Engineer: The target is a CoA pyrophosphatase from Caldilineae: MKHDDSPIRTPFPPLIQALATRLRGPLPGRPAQARMAPRPRPGWDPSFRPPVPPREGGVLVLLYPCQDELCLPLIRRTEYNGAHSGQISLPGGAREPSDPDLIATAIREAHEEIGVDPKQITVLGTLTPLYIWASNFQVQPAVGWTPNRPAFQIDPREVAELLEVAISDLQNPANRHEEEWELRGHKVHVPFFKIHNHIVWGATAMILSELLAVMEEKATLS

The starting binder is a nanobody: QVQLVESGGGLVQAGGSLRLSCAASGRTFSLASMGWFRQAPGKEREFVAAIYLLIGITYYADSVKGRFTISRDNAKNTVYLQMNSLKPEDTAVYYCAAEKASLTNDYLFEYDYWGQGTQVTVSS

In silico complex, binder last:
């Protein structure tokens, strides 16, 4: 068993080392994402073809220690009219010409939105790309590690609220729900995480579902 | 950074038709969807119809299905609401709304931009 193959500059806790190794191997992929997918989900069918080429984006799953736990930041984005009903998302944004890849996109956007220092982030790997039908984006999740809780500085023009979410809270079955919602006249079965008073669903929950599967896997990934 | 301007409202007799227009200007490439809401006096604002600009999927409130049609002209950054078989209960101020594109959320229901509204009055 290799400890890790990447140029990791500092020793990591054993959990982070294992995660980095698993991220370089086969990923749980669409089956893991599907566990938290709304049903139906337009564009989910493997035969779906977008009518125009998707735009590219990157999002960051940044892991850091918090109170003897492992945490990641989520954000609630600022709404034009000041409403507080905004969906919870990972830091991230659209690729810009200066980005050499979508991992760089994810890190740049996290720096801009929540003030994390790119120099303090070690990239552990990536998760499975996800298509966002509503906006025609192909999104690459990147997974990063930083050894200390970041000194977050939110940009209030883009971020209304920062949420620090423990992995143990996402793993807790009491925080996992599924309901039928009526969304613009259609009934949709929605799996979601309820973290404190926040609902995490849709693409964000799907990405987190795959992350949890990687962290929980002890058997051969197919 | 996006402005929405509605037009096409007015007074019409029951059973008649109107076509509303909503022109978007500014950073319109950042939009995922546009739609229509309405608010009658003393009532809450309610959803009428929406269209996803790139993928073309449409949604309608049950109260307007079969009578209203939403459409788009992406070259003009404009959406239309064709309202047929109008009823007195369709009387309201109609607002255009637009959602910003999101990188991580499906089923966007968080409208970021709103127009000033256009009055539709249906007489019996």
């Amino acid at each position: 068993m290799k400890h890790d193959d990447s140029p990791i500059r500092t020793p990591f806790p054993p959990l982070i080392q294992a995660l980095a190794t698993r991220l370089r191997g086969p990923l749980p992929g669409r089956p893991a994402q599907a566990r938290m997918a709304p049903r139906p989900r337009p564009g989910w069918d493997p035969s779906f073809r977008p009518p125009v080429p998707p735009r590219e984006g990157g999002v960051l799953v940044l892991l850091y220690p918090c109170q003897d736990e492992l945490c990641l930041p989520l954000i609630r984005r600022t709404e034009y009219n000041g409403a507080h009903s905004g969906q919870i998302s990972l830091p991230g944004g659209a690729r810009e010409p200066s980005d050499p890849d979508l991992i760089a996109t994810a890190i740049r956007e996290a720096h801009e939105e929540i003030g994390v220092d790119p120099k303090q982030i070690t990239v552990l790997g990536t998760l499975t790309p996800l298509y966002i039908w509503a906006s025609n984006f192909q999104v690459q999740p990147a997974v990063g590690w930083t050894p200390n809780r970041p000194a977050f500085q939110i940009d209030p023009r883009e971020v209304a609220e920062l949420l620090e979410v423990a992995i143990s809270d996402l793993q807790n079955p009491a925080n996992r729900h599924e309901e039928e919602w009526e969304l613009r006249g259609h009934k949709v079965h929605v799996p979601f995480f309820k973290i404190h008073n926040h609902i995490v669903w849709g693409a964000t929950a799907m990405i987190l579902s795959e992350l949890l599967a990687v962290m929980e896997e002890k058997a051969t990934l197919s | 950074q996006v402005q929405l301007v509605e037009s096409g409202g007015g007074l019409v007799q029951a059973g008649g038709s109107l076509r509303l227009s909503c022109a978007a200007s500014g950073r319109t490439f950042s939009l995922a969807s546009m739609g229509w809401f309405r608010q009658a006096p003393g009532k809450e604002r309610e959803f009428v119809a929406a269209i996803y600009l790139l993928i073309g999927i449409t949604y309608y409130a049950d109260s307007v299905k079969g009578r209203f049609t939403i459409s788009r002209d992406n070259a003009k950054n404009t959406v239309y609401l064709q309202m047929n078989s109008l009823k007195p209960e369709d009387t309201a101020v109609y607002y255009c709304a637009a959602e910003k594109a999101s990188l991580t959320n499906d089923y966007l229901f968080e409208y970021d931009y709103w127009g000033q509204g256009t009055q539709v009055t249906v007489s019996s």

Numbering each chain sequentially, where does it sit?

Analyst: Its CDR2 lies against the target's Phe48, Pro51 and Trp133, while CDR3 reaches Arg41, Gln87, Phe137 and Trp201. Both loops meet the target's Arg184. All structures and changes in binding here are predictions, not measurements.

Engineer: The first step puts glutamate in place of the binder's Ile57 and alanine in place of Glu99. What's the effect on binding?

Analyst: Neutral, by prediction, so the incumbent, our best design so far, stays. In CDR2, Glu57 keeps the target's Trp133 but loses Pro42. In CDR3, Ala99 gives up a salt bridge to Arg184. Both lost contacts seem dispensable.

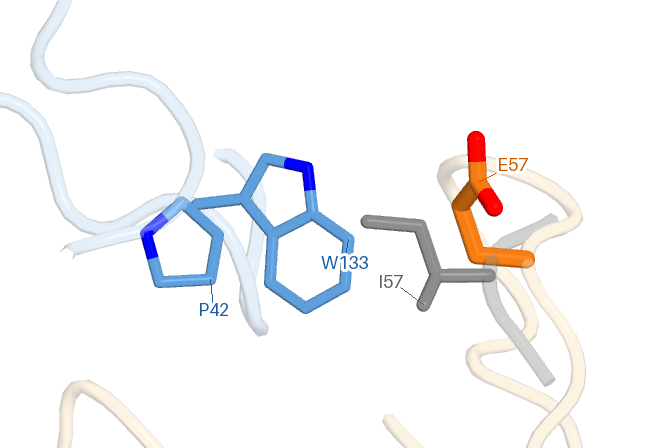
Glutamate in place of Ile57 near Pro42 and Trp133, with the old side chain gray, the new one orange and target residues blue. Here and below, any dashes link polar atoms that lie close in one sampled model; the description keeps to bonds found in a majority of the models.

Engineer: Is valine in place of Phe29, with leucine in place of Tyr111, favourable or unfavourable?

Analyst: Neither; it looks neutral in the model, and the incumbent stays. Phe29 in CDR1 only grazes the target's Arg55. In CDR3, Leu111 loses tyrosine's hydrogen bond and most of its packing with the target's Arg184, apparently at little cost.

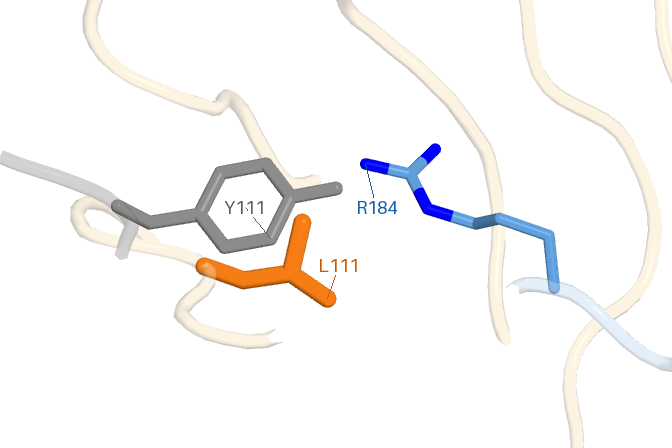
Leucine in place of Tyr111, beside the target's Arg184.

Engineer: In CDR3, does leucine in place of both Asn105 and Phe109 sacrifice binding strength?

Analyst: No, predicted strength is about preserved, and neither is adopted. Leu105 still rests against the target's Gln87, without asparagine's hydrogen bond. Leu109 keeps Leu183 and trades Arg184 for Trp201.

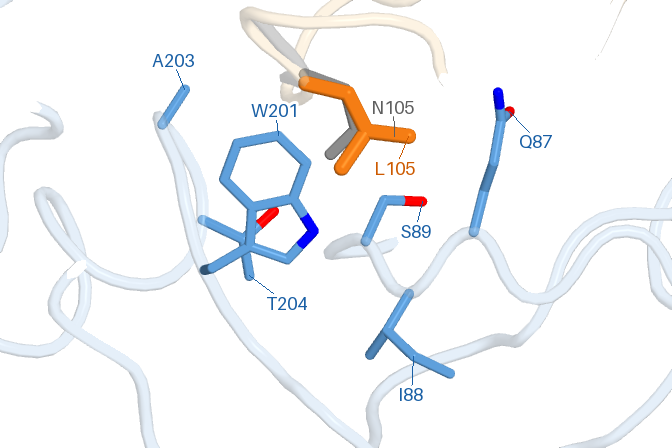
Leucine in place of Asn105, near the target's Gln87, Ser89 and Trp201.

Engineer: Do phenylalanine in place of Leu103 and aspartate in place of Thr104 make the binder less effective?

Analyst: No, more effective by prediction, and this becomes the incumbent. Leu103 contacts the target's Gly93, Phe137 and Val139; the larger ring trades Val139 for Val59, Arg77 and Gly92. Where threonine merely touches Ser89, Asp104 hydrogen-bonds to it and forms a salt bridge with Arg77. The binder's Asp106 also gains hydrogen bonds to Trp133. Fuller packing and charge pairing may both help.

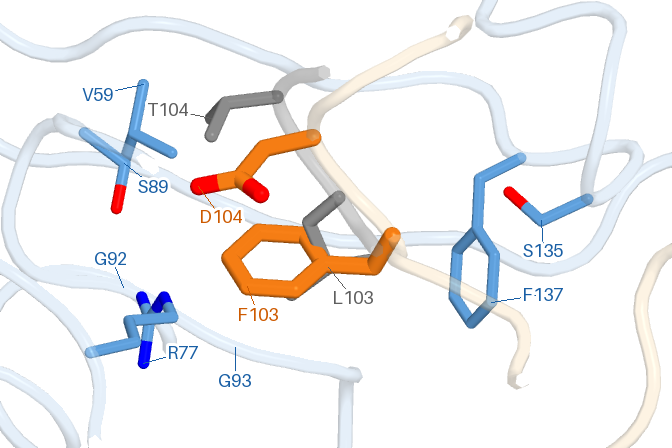
Phenylalanine in place of Leu103 and aspartate in place of Thr104, near the target's Val59, Arg77, Ser89 and Phe137.

Engineer: With aspartate in place of Ile55 and tyrosine in place of Leu108, does it hold on as well?

Analyst: No, it is expected to hold far less well, and both are dropped. No reliable placement emerges. Ile55 in CDR2 lies against the target's Phe48, Pro51 and Trp133, a greasy patch likely to disfavour charge. Leu108 in CDR3 bonds to Arg184 through its backbone, but tyrosine's bulk could also hurt.

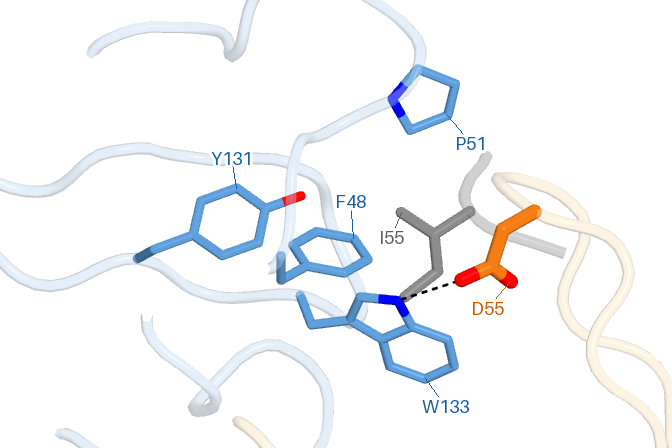
Aspartate in place of Ile55, near the target's Phe48, Pro51 and Trp133.

Engineer: Describe binding with histidine in place of Tyr52, tyrosine in place of Phe103 and alanine in place of Phe109.

Analyst: It is predicted far weaker than the incumbent, with no dependable pose, so we discard it. Tyr52 in CDR2 covers the target's Trp133 and Ala134, and Phe109 covers Trp181, Leu183 and Trp201. Smaller residues may lose that packing, while a hydroxyl at 103 may crowd the pocket around Gly92.

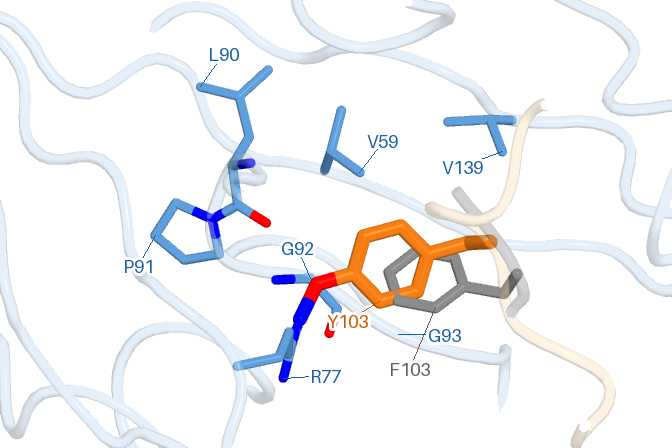
Tyrosine in place of Phe103, near the target's Val59, Gly92 and Gly93.

Engineer: What's the effect of leucine in place of Ile55 and arginine in place of Asp106?

Analyst: Strongly negative, by prediction; the pose is uncertain and the incumbent stays. Asp106 in CDR3 pairs with the target's Arg41 and hydrogen-bonds to Trp133, so arginine would probably bring repulsion. Leucine is the milder mutation, but it isn't tested alone.

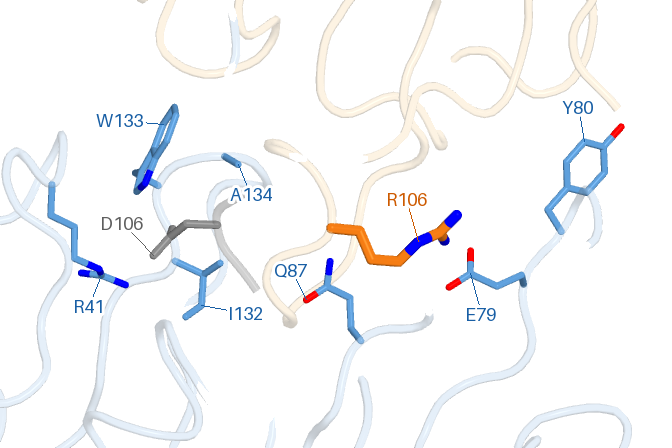
Arginine in place of Asp106, laid onto the earlier design's pose near the target's Arg41 and Trp133.

Engineer: Is tyrosine in place of Ile55, with isoleucine in place of Tyr113, favourable?

Analyst: It is computed to be very unfavourable and is dropped. Tyr55 keeps isoleucine's partners and adds hydrogen bonds to the target's Tyr131, Asn136 and Trp133 backbone. However, Ile113 in CDR3 loses Tyr80, and the binder's Asp106 loses its hydrogen bonds to Trp133. The ring may disturb its neighbours, though the contacts don't fully explain so large a fall.

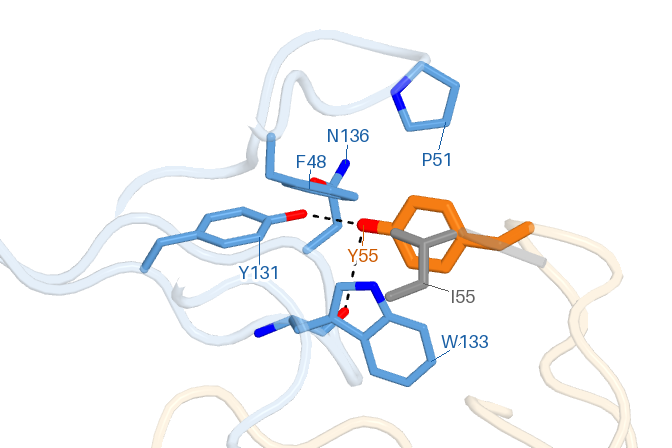
Tyrosine in place of Ile55, near the target's Tyr131, Trp133 and Asn136.

Engineer: Do valine in place of Ser102, histidine in place of Leu108 and leucine in place of Phe109 sacrifice strength?

Analyst: No, predicted strength improves, giving a new incumbent. These are all in CDR3. Positions 102 and 108 keep their backbone hydrogen bonds to the target's Ser135 and Arg184, while Leu109 retains only Trp201. The binder's Tyr52 and Tyr107 gain contact with Arg184, which may help, but no single mutation can take the credit.

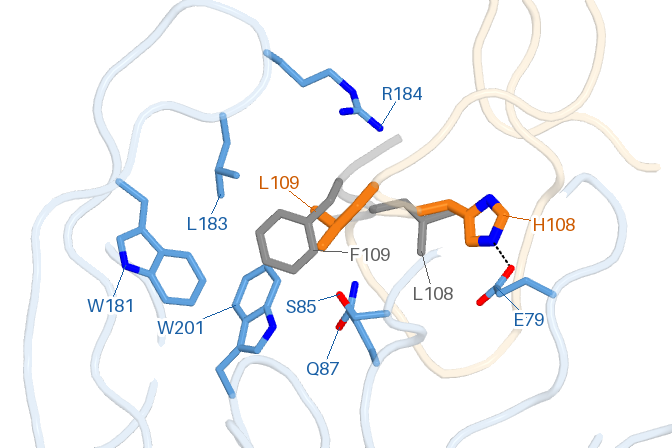
Leucine in place of Phe109 and histidine in place of Leu108, near the target's Leu183, Arg184 and Trp201.

Engineer: In CDR2, does valine in place of both Leu54 and Ile55 make the binder less effective?

Analyst: No, it is modelled as more effective, and both carry forward. Val54 still meets the target's Asn136. Val55 keeps Phe48 and Trp133 but releases Pro51, and the binder's Ile57 regains the Trp133 contact it lost in the previous step. Shorter side chains may let the loop settle better.

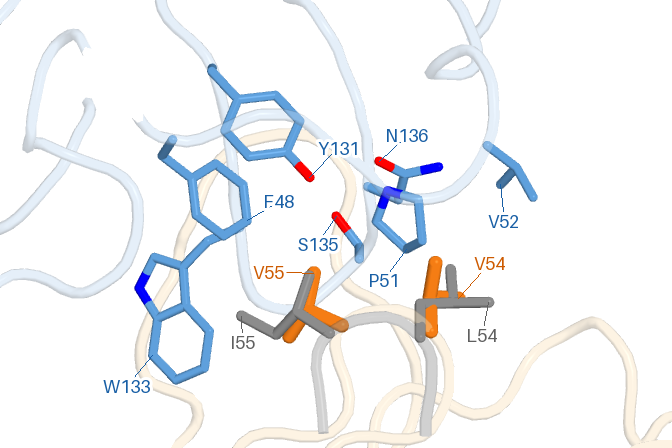
Valine in place of Ile55 and Leu54, near the target's Phe48, Trp133 and Asn136.

Engineer: With tryptophan in place of Lys100, phenylalanine in place of Leu109 and methionine in place of Glu110, does it hold on as well?

Analyst: No, less well by prediction, so the incumbent stays. In CDR3, Trp100 loses lysine's salt bridge to the target's Glu79 and its packing against Tyr80. Phe109 swaps Trp201 for Leu183, and Met110 leaves His84, only brushing Ser85. The lost charge pair is one plausible cause.

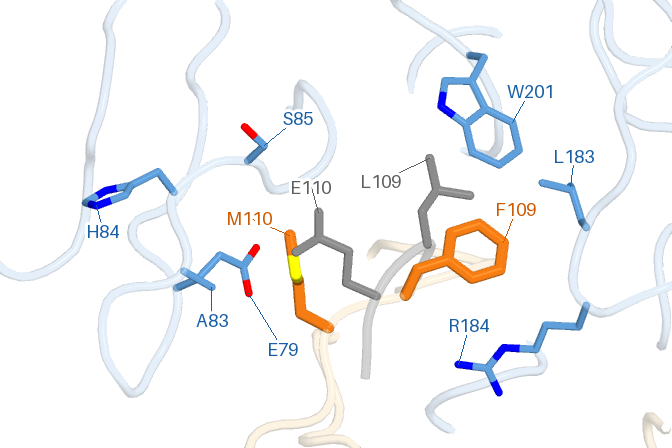
Phenylalanine in place of Leu109 and methionine in place of Glu110, near the target's His84, Leu183 and Trp201.

Engineer: Describe binding with tryptophan in place of Tyr52, glutamine in place of Val54 and methionine in place of Asp106.

Analyst: It is expected to be far weaker, without a trustworthy pose, and is discarded. Methionine cannot reproduce aspartate's salt bridge to the target's Arg41. The larger CDR2 residues might also crowd Trp133 and Asn136.

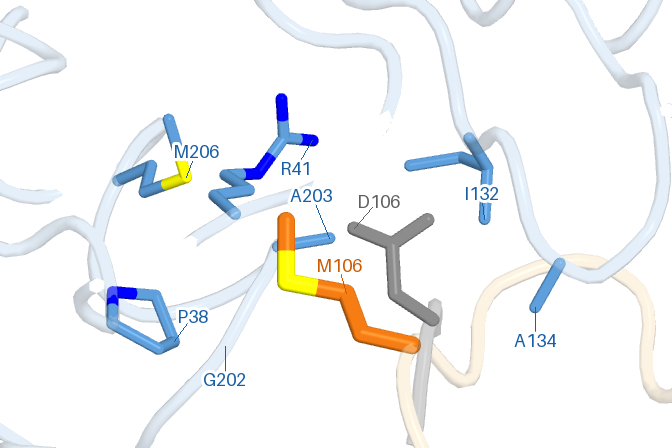
Methionine in place of Asp106, near the target's Arg41, Ile132 and Ala134.

Engineer: What's the effect of glycine in place of Tyr52, asparagine in place of Phe103 and phenylalanine in place of Tyr107?

Analyst: Strongly negative in the model, with no clear placement; the incumbent stays. Two rings that cover the target's Trp133 and the Phe137 pocket disappear. Position 107 in CDR3 also loses the hydroxyl that bonds to the target's Pro40 backbone. Any of these could matter.

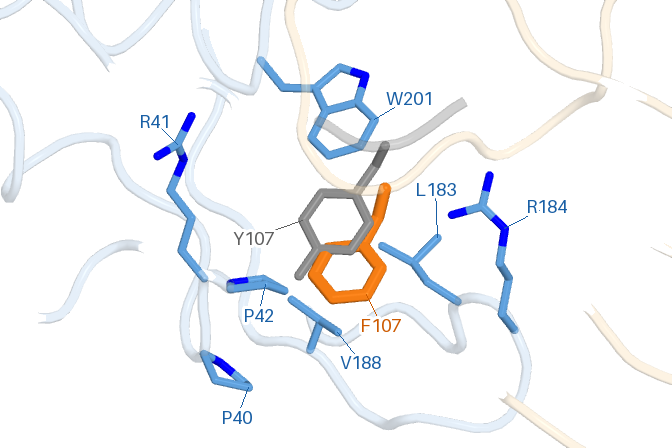
Phenylalanine in place of Tyr107, near the target's Pro40, Leu183 and Trp201.

Engineer: Is aspartate in place of Ala101, with leucine in place of His108, favourable?

Analyst: Unfavourable, by prediction, so neither is kept. In CDR3, Asp101 presses on the target's Ser135, which alanine only skims, and the backbone hydrogen bond to Ser135 shifts from the binder's Val102 to Phe103. Leu108 keeps its bond to Arg184. A shifted loop may be the cost, but the contacts don't settle it.

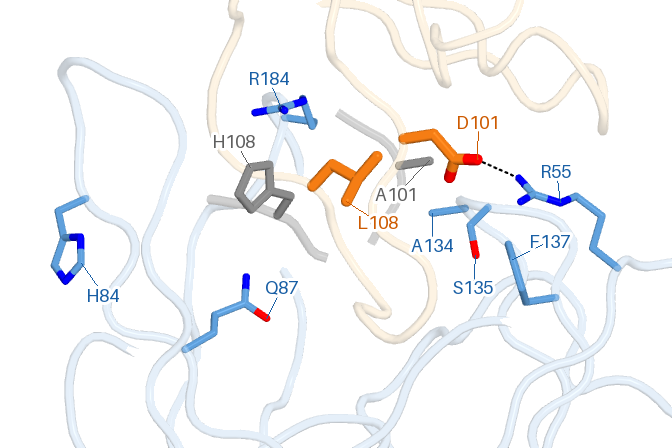
Leucine in place of His108 and aspartate in place of Ala101, near the target's Ser135 and Arg184.

Engineer: Which design is best overall?

Analyst: The incumbent, with Val54, Val55, Val102, Phe103, Asp104, His108 and Leu109, is predicted to bind far better than the start: QVQLVESGGGLVQAGGSLRLSCAASGRTFSLASMGWFRQAPGKEREFVAAIYLVVGITYYADSVKGRFTISRDNAKNTVYLQMNSLKPEDTAVYYCAAEKAVFDNDYHLEYDYWGQGTQVTVSS

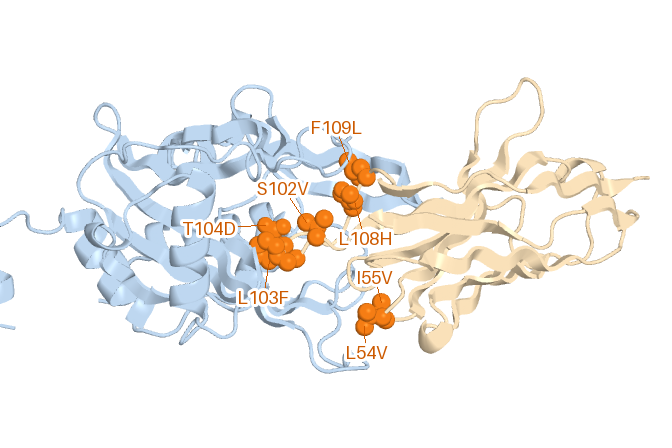
The whole final complex, with the target pale blue, the binder pale orange and side chains that differ from the start as orange spheres.

Engineer: What does this target want from a binder?

Analyst: The predictions favour phenylalanine at binder position 103, against the target's Val59, Gly92 and Phe137, and aspartates at 104 and 106, facing Arg77 and Arg41. They favour keeping Tyr52 and Tyr107 against the target's Trp133, Lys100 near its Glu79, and compact hydrophobic residues at 54 and 55. Val102, His108 and Leu109 help as a set, while Glu99, Asn105 and Tyr111 seem replaceable. They argue against charge or bulk at 55, removing the acid at 106, and replacing Tyr52 or Phe103, though each warning rests on mutations made in combination.